Interface mutations in an antibody Fv designed against an HU family protein

The starting design is an antibody Fv that sits across a helix, a short loop and a following helix near the N terminus of its target, an HU family DNA-binding protein from Balneolaceae.

Target sequence: MNTDDLVDRLTENWDLSREECREMLDTIVQNMCDNLAQGNDFTIPELGTFGTHTREKHKSYNPHYEKYLMLPPKRVVDFDAAKNLEDYLKYLGIEDES

Starting design: VH: QVQLVQSGAEVKKPGSSVKVSCKASGGSLAFSRISWVRQAPGQGLEWMGWIIPMLGKTNYAQKFQGRVIITADESSNTAYMELNSLKSEDTAVYYCAKVTVTPEYEGGRRRRRMGMIWGQGTMVTVSS VL: DIVLTQTPLSLPVSLGDQASISCRSSQSLVNSDGKTYLHWYLQKPGQSPKLLIYKVSNRASGVPDRFSGSGSGTDFTLKISRVEAEDLGVYFCSQIGDDKIWTFGAGTKLELK

Co-folded model of the target and the binder:
Amino acid sequence: MNTDDLVDRLTENWDLSREECREMLDTIVQNMCDNLAQGNDFTIPELGTFGTHTREKHKSYNPHYEKYLMLPPKRVVDFDAAKNLEDYLKYLGIEDES
Amino acid sequence: QVQLVQSGAEVKKPGSSVKVSCKASGGSLAFSRISWVRQAPGQGLEWMGWIIPMLGKTNYAQKFQGRVIITADESSNTAYMELNSLKSEDTAVYYCAKVTVTPEYEGGRRRRRMGMIWGQGTMVTVSS
Amino acid sequence: DIVLTQTPLSLPVSLGDQASISCRSSQSLVNSDGKTYLHWYLQKPGQSPKLLIYKVSNRASGVPDRFSGSGSGTDFTLKISRVEAEDLGVYFCSQIGDDKIWTFGAGTKLELK
């Protein structure tokens, strides 16, 4: 499913034009990105919570330079699935198939 | 199958406020667009506004801007419409409504068919 | 703002008649996505409205095939091929589009002669 397919589904579920639904989707994505950039979590009900953590600076061997380089700290995105999504996936029949 | 059940009839005095509830069962309101529409006795339908609870996004008809507040509580699966500074012309039946989408097979093809669910209506009478 | 004008405002019929109701808009209802969000509803006395036809010509779930919708641009028509007693009531057209405003016509009362 791509962005265009998602927008089509929104027009059906909301009975709003495609342009309006795309604008709302763009707003969701922008707000999500902005919150993550500020170190805030972003929760989508029934799906889960996006957050960040900082991976500290550390040494890593670089084969090109044949030496260890100090890699800078960076913010890494995390995702924690909502409980009801985990339960939904857990109780699908895929684990019961032989 | 989603159902919308509204709070009971109310009698209010001019200048007061009313808050009508719209509770969903059989489905979550979180991703829905919930609309509020009223109908004065013997009159047509008049749109007041809508909310998309997941976004906290509201859109109000200009006539009601500044007097109407539409909210939702996802934990109770309930939408609310509050109308302030009531006047006698606000006497009406107030409805909540939402679009539904039903997958169906028609002529061997899968298609998605629009439906709509309305609450039963809440009579609000404004009199001195 | 878009205005929807329904004609006639009252339509007396006998059971078994064909009925035709018009909805005309003050401007084109073709939205930026090329679609027309023109819908038809029936409201029976003491009941909430019920969706009959969506996006001009599509029947909602459970709606009999004696109901059909047609039109484009500014002119739209709802037809009932054979009126039954359960079809009596008030019919509304509505639109919602790029402006996000849900607009209703004034209604057409379908009643027995």

Every structure here, and every gain, loss or tie, is computed rather than measured. Numbering runs sequentially along each chain. Antibody residues are labelled heavy or light, and all others belong to the target.

Both chains meet the target loop, with heavy R33 hydrogen bonding to the backbone of W14 and D15, and light Y37 lying along D15, L16 and S17. CDR-H2 covers the nonpolar side chains of W14, M24 and I28. Heavy R112 forms a salt bridge with E12, as does light K100 with E20. Each mutant is built on, and compared with, the best design so far, called the working design.

The first mutant combines heavy L55Q and light D33L. The heavy leucine rests against M24 and I28, and the light aspartate hydrogen bonds to the backbone of R18. The mutant ranks lower and yields no reliable pose. A polar amide beside a nonpolar patch could be responsible, as could leucine's inability to keep the hydrogen bond.

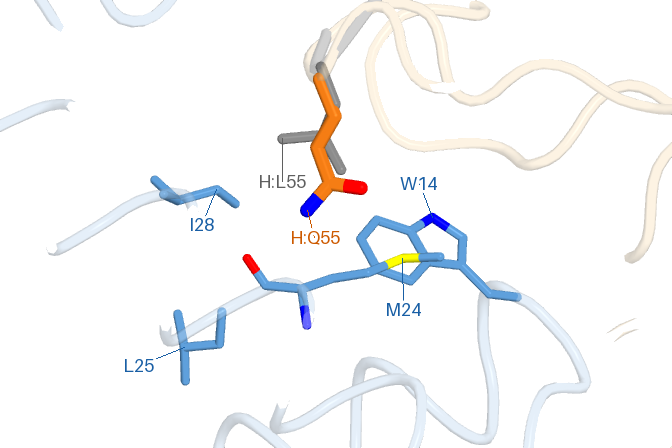
Heavy L55Q overlaid on the earlier pose near W14, M24, L25 and I28, with the old side chain gray, the new one orange and target residues blue. Throughout, dashed lines are the polar contacts of just the one model drawn; only those that persist from model to model count as bonds in the text.

Heavy A30W changes a residue with no consistent target contact, and the accompanying light K100R changes the partner of E20. The calculation favors this mutant, which becomes the working design. The tryptophan lies against P45, as does framework residue heavy E74, while the arginine touches L16 and M24 and forms salt bridges with E20 and E23. Added nonpolar contact and the broader reach of the guanidinium group are both plausible causes.

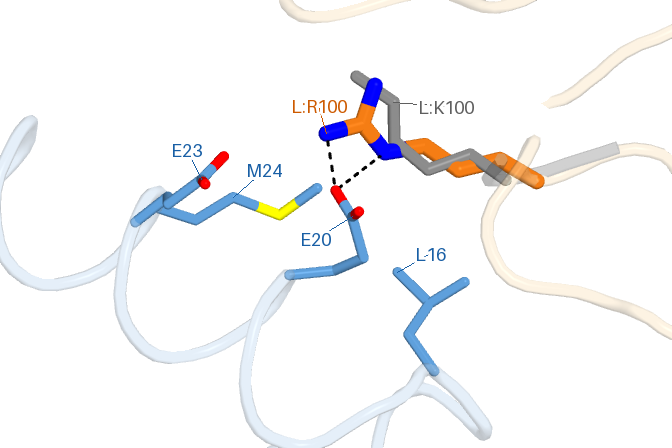
Light K100R with target residues L16, E20, E23 and M24.

Next, heavy W30L replaces the tryptophan on P45, and light D98E lengthens an aspartate that hydrogen bonds to S17 near E20. The ranking is essentially unchanged, and neither mutation is kept. Leucine still reaches P45, suggesting that this contact needs no aromatic ring. The glutamate loses the bond to S17 and lies near the similarly charged E19.

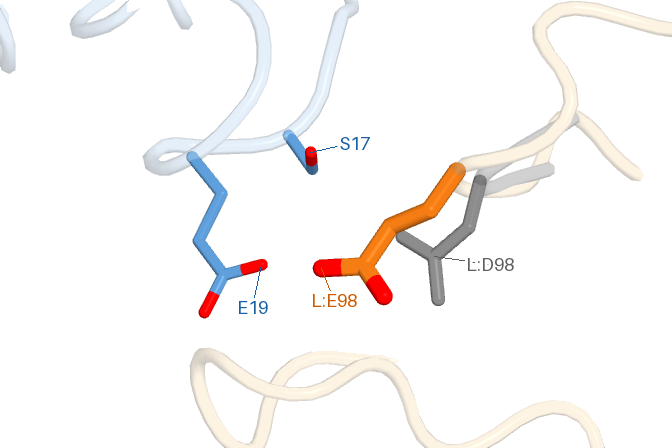
Light D98E with target residues S17 and E19.

Heavy S28F alters a serine linked to E46 by a backbone hydrogen bond. It is disfavored by the calculation. The complex cannot be modelled with confidence, so a poor fit between the bulky ring and this acidic part of the target is only a conjecture.

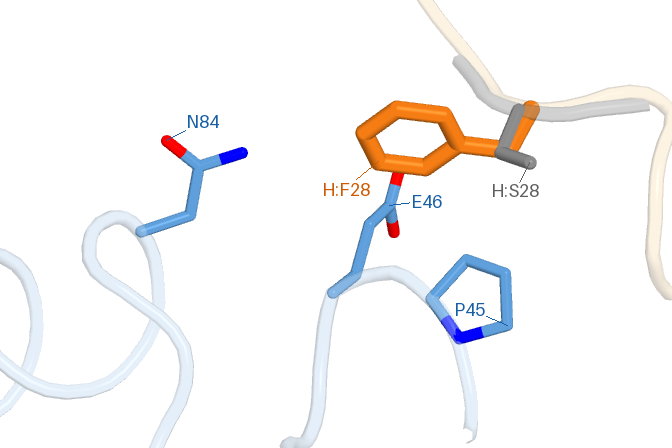
Heavy S28F overlaid on the earlier pose near P45, E46 and N84.

Light H39F replaces a histidine that contacts D15 and hydrogen bonds to it. This mutant ranks lower, and its placement is uncertain. Phenylalanine preserves a ring but offers a carboxylate no hydrogen bond, so D15 probably loses a useful polar partner.

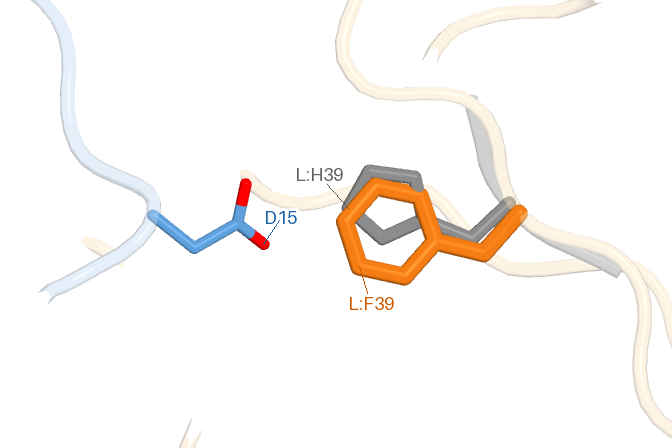
Light H39F overlaid on the earlier pose near D15.

Light Y37H and light I96D are made together. The tyrosine spans D15 to S17 and hydrogen bonds to the backbone of L16, a residue the isoleucine also touches. The pair ranks far lower, with no dependable pose. A shorter ring may cover the loop poorly, and a charge beside leucine is likely to be costly, but the effects cannot be separated.

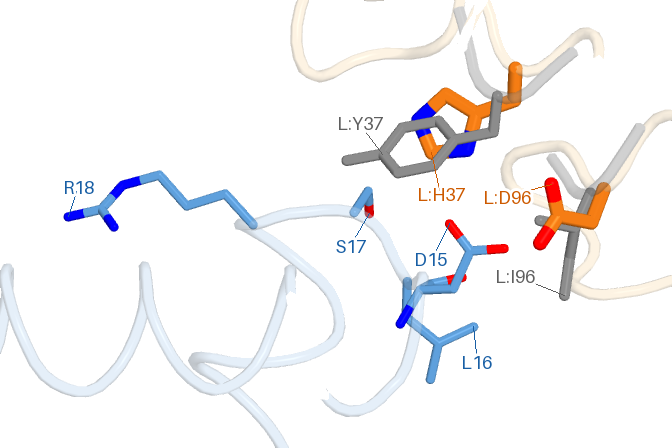
Light Y37H and light I96D overlaid on the earlier pose near D15, L16, S17 and R18.

Heavy K57R and heavy M114I change residues that lie against M24 and D15, respectively. The calculation disfavors the combination. No trustworthy contacts are available to explain this, although both mutations change shape while preserving charge, which may point to a steric cause.

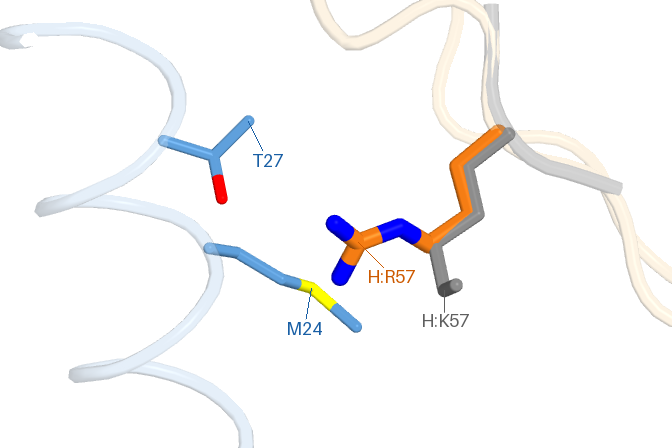
Heavy K57R overlaid on the earlier pose near M24 and T27.

Heavy L55A shortens the leucine that, in the working design, touches M24, T27 and I28. The mutant ranks far higher and is carried forward. Alanine keeps the contact with I28 and gains a backbone hydrogen bond to N31. Elsewhere, heavy W30 reaches F42, and heavy W50 recovers its original contact with M24. The smaller side chain seems to let CDR-H2 settle closer to the helix.

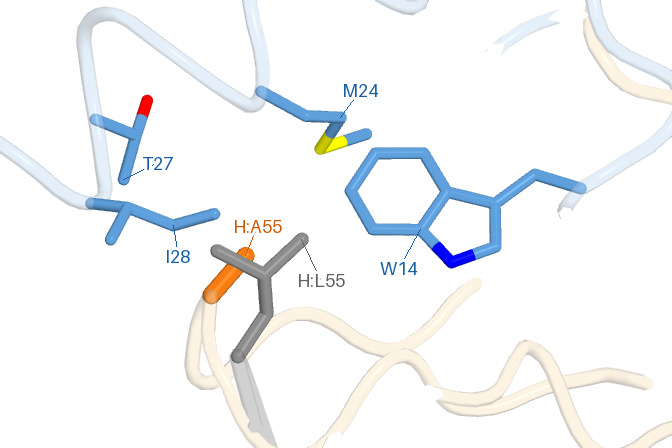
Heavy L55A with target residues W14, M24, T27 and I28.

Another mutant carries heavy G27A, light D33H and light R100L. The glycine has no lasting target contact, the aspartate touches S17 and bonds to the R18 backbone, and the arginine pairs with E20 and E23. It ranks lower. The alanine makes no regular contact either, the histidine lies against E19 instead, and the leucine touches E20 but cannot form salt bridges. Several heavy-chain contacts also disappear, including the bond from heavy A55 to N31. Lost polar interactions are a likely cause, though no one mutation can be blamed.

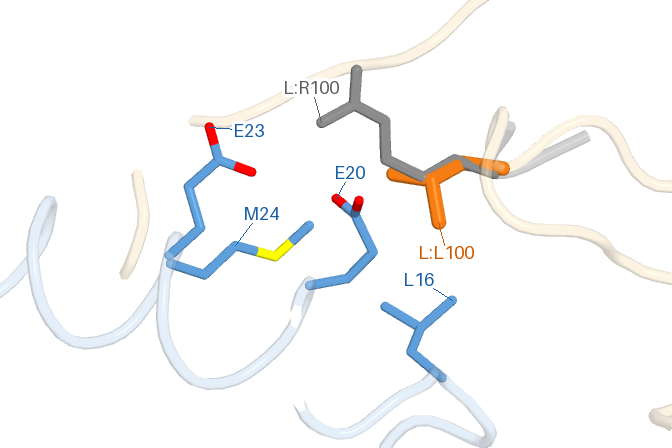
Light R100L with target residues L16, E20, E23 and M24.

Heavy M54R is paired with light N31P. The methionine sits against W14 and I28, whereas the asparagine only grazes S17. The calculation strongly disfavors this mutant and cannot place it reliably. Arginine would bring charge into a hydrophobic patch, and proline could distort CDR-L1.

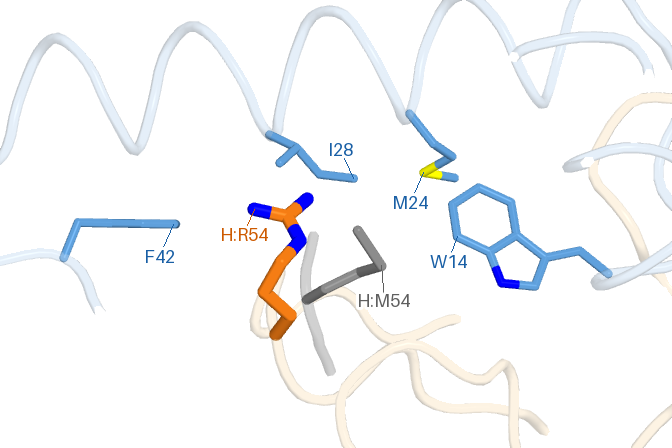
Heavy M54R overlaid on the earlier pose near W14, M24, I28 and F42.

Heavy A55L and light Y37N replace the alanine that meets I28 and N31 and the tyrosine that covers the target loop. The result ranks far lower. Leucine touches M24 and I28, but the bond to N31 is gone, along with the contacts of heavy W30 with F42 and heavy W50 with M24. Asparagine scarcely reaches D15 and L16. The mutant appears both to undo the closer fit of CDR-H2 and to uncover the loop.

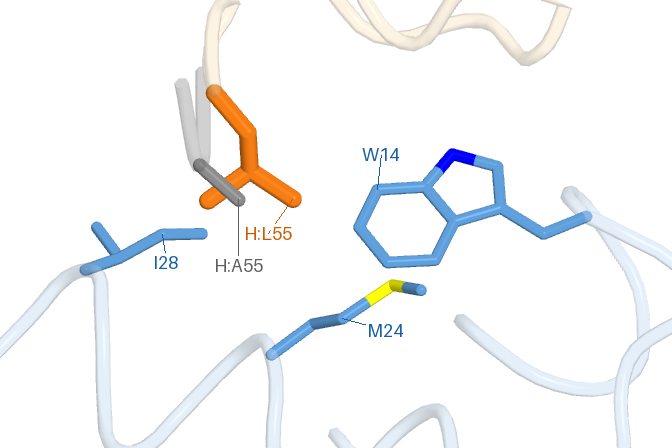
Heavy A55L with target residues W14, M24 and I28.

Light D98G removes a side chain that hydrogen bonds to S17 and lies near E19. The effect is about neutral, and the working design stands. Glycine only brushes E20, and light R100 loses its salt bridge to that residue. Relief of charge repulsion may roughly offset the lost interactions.

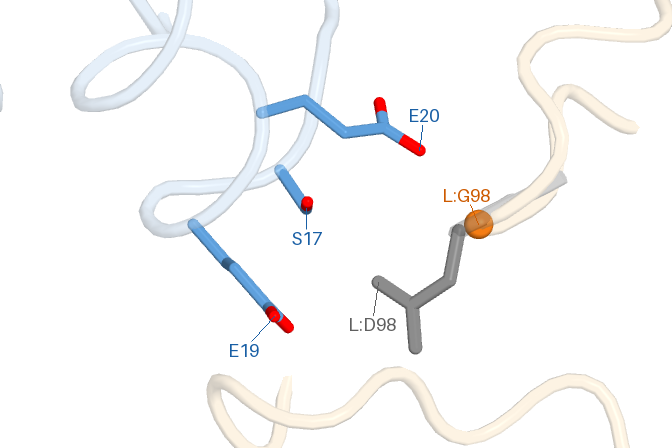
Light D98G with target residues S17, E19 and E20.

Heavy A55V, light D33L and light I96F together alter the alanine at I28 and N31, the aspartate at S17 and R18, and the isoleucine on L16. This mutant is strongly disfavored, and its pose is unresolved. Valine may crowd the helix, leucine cannot make the aspartate's hydrogen bond, and phenylalanine may be too large beside L16. Their individual shares are unknown.

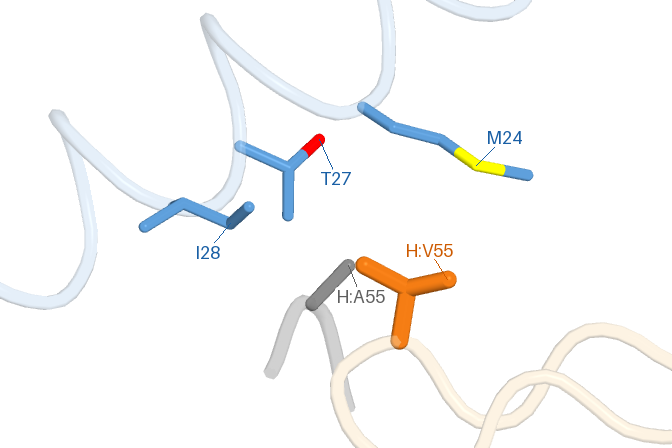
Heavy A55V with target residues M24, T27 and I28.

Heavy I52R changes an isoleucine in contact with W14 and M24. It ranks far lower. No convincing pose emerges, but the single mutation suggests that this hydrophobic surface tolerates a long, charged side chain poorly.

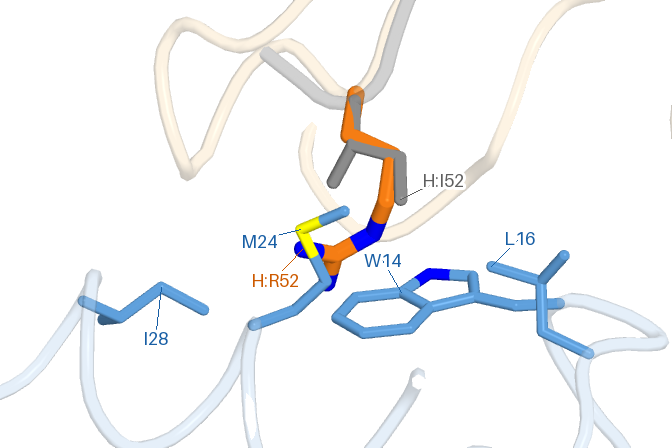
Heavy I52R overlaid on the earlier pose near W14, L16, M24 and I28.

Heavy F31M and heavy V99Y are combined with light Y37N. The phenylalanine rests on I44 and P45 and has a backbone hydrogen bond to W14, the valine touches N13, and the light tyrosine lines the loop. The mutant ranks lower. Methionine keeps the backbone bond but loses I44 and P45, and asparagine hardly meets the loop. The new heavy tyrosine hydrogen bonds to D15, which is apparently insufficient compensation.

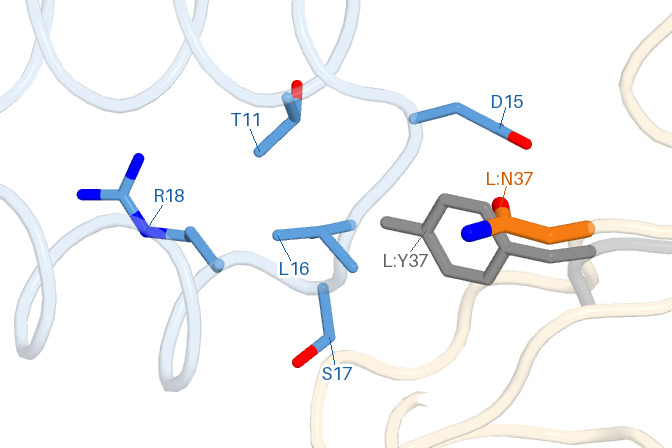
Light Y37N with target residues T11, D15, L16, S17 and R18.

Heavy S28R is made with light L38F and light D98G. The serine now only skims P45, the leucine has no stable target contact, and the aspartate bonds to S17 near E19. The calculation favors this mutant, and all three mutations are kept. Arginine lies against E46, phenylalanine remains without a regular contact, and glycine just reaches E20. Because light D98G alone is neutral, the gain may come from positive charge near E46, an indirect effect of light F38, or the combination.

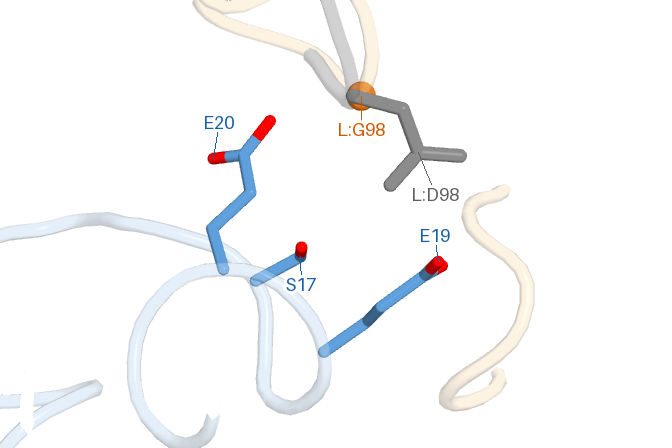
Light D98G in this mutant, with target residues S17, E19 and E20.

This is the best design overall. It carries heavy S28R, heavy A30W, heavy L55A, light L38F, light D98G and light K100R, ranks far higher than the start, and has a confidently predicted interface.

Final design: VH: QVQLVQSGAEVKKPGSSVKVSCKASGGRLWFSRISWVRQAPGQGLEWMGWIIPMAGKTNYAQKFQGRVIITADESSNTAYMELNSLKSEDTAVYYCAKVTVTPEYEGGRRRRRMGMIWGQGTMVTVSS VL: DIVLTQTPLSLPVSLGDQASISCRSSQSLVNSDGKTYFHWYLQKPGQSPKLLIYKVSNRASGVPDRFSGSGSGTDFTLKISRVEAEDLGVYFCSQIGGDRIWTFGAGTKLELK

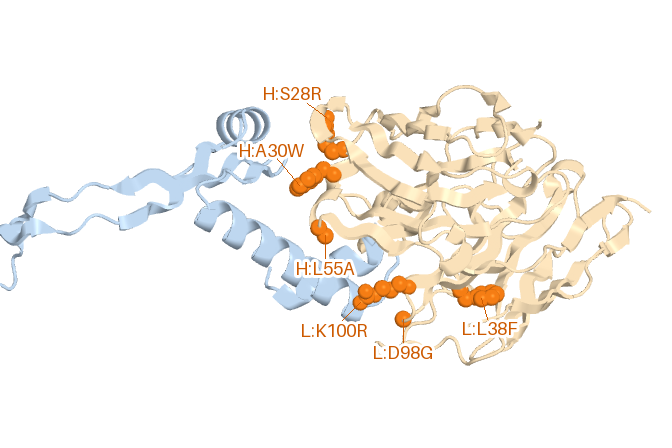
The final complex, with the target pale blue, the antibody pale orange and side chains that differ from the start as orange spheres.

Against this target, the predictions favor a close nonpolar fit over W14, M24 and I28, supplied by heavy W50, heavy I52 and heavy M54. The clearest gain comes from a small residue at heavy position 55, where alanine is much preferred to leucine. Arginine is disfavored at heavy position 52, and possibly at heavy position 54. Around I44, P45 and E46, the favored design has large hydrophobic residues at heavy positions 30 and 31 and arginine at heavy position 28, where phenylalanine is disfavored.

Along the loop from D15 to S17 and on to R18, the predictions favor retaining hydrogen-bonding partners. The evidence is direct for light H39, and comes from combined mutations for light Y37, light D33 and the nonpolar light I96. Beside E19, E20 and E23, the preferred designs have a positive residue at light position 100, while the acid at light position 98 is dispensable. On these calculations, the changes to avoid are adding charge or bulk against the hydrophobic patch, shortening the tyrosine over the loop, and removing the polar partners of D15 and the R18 backbone.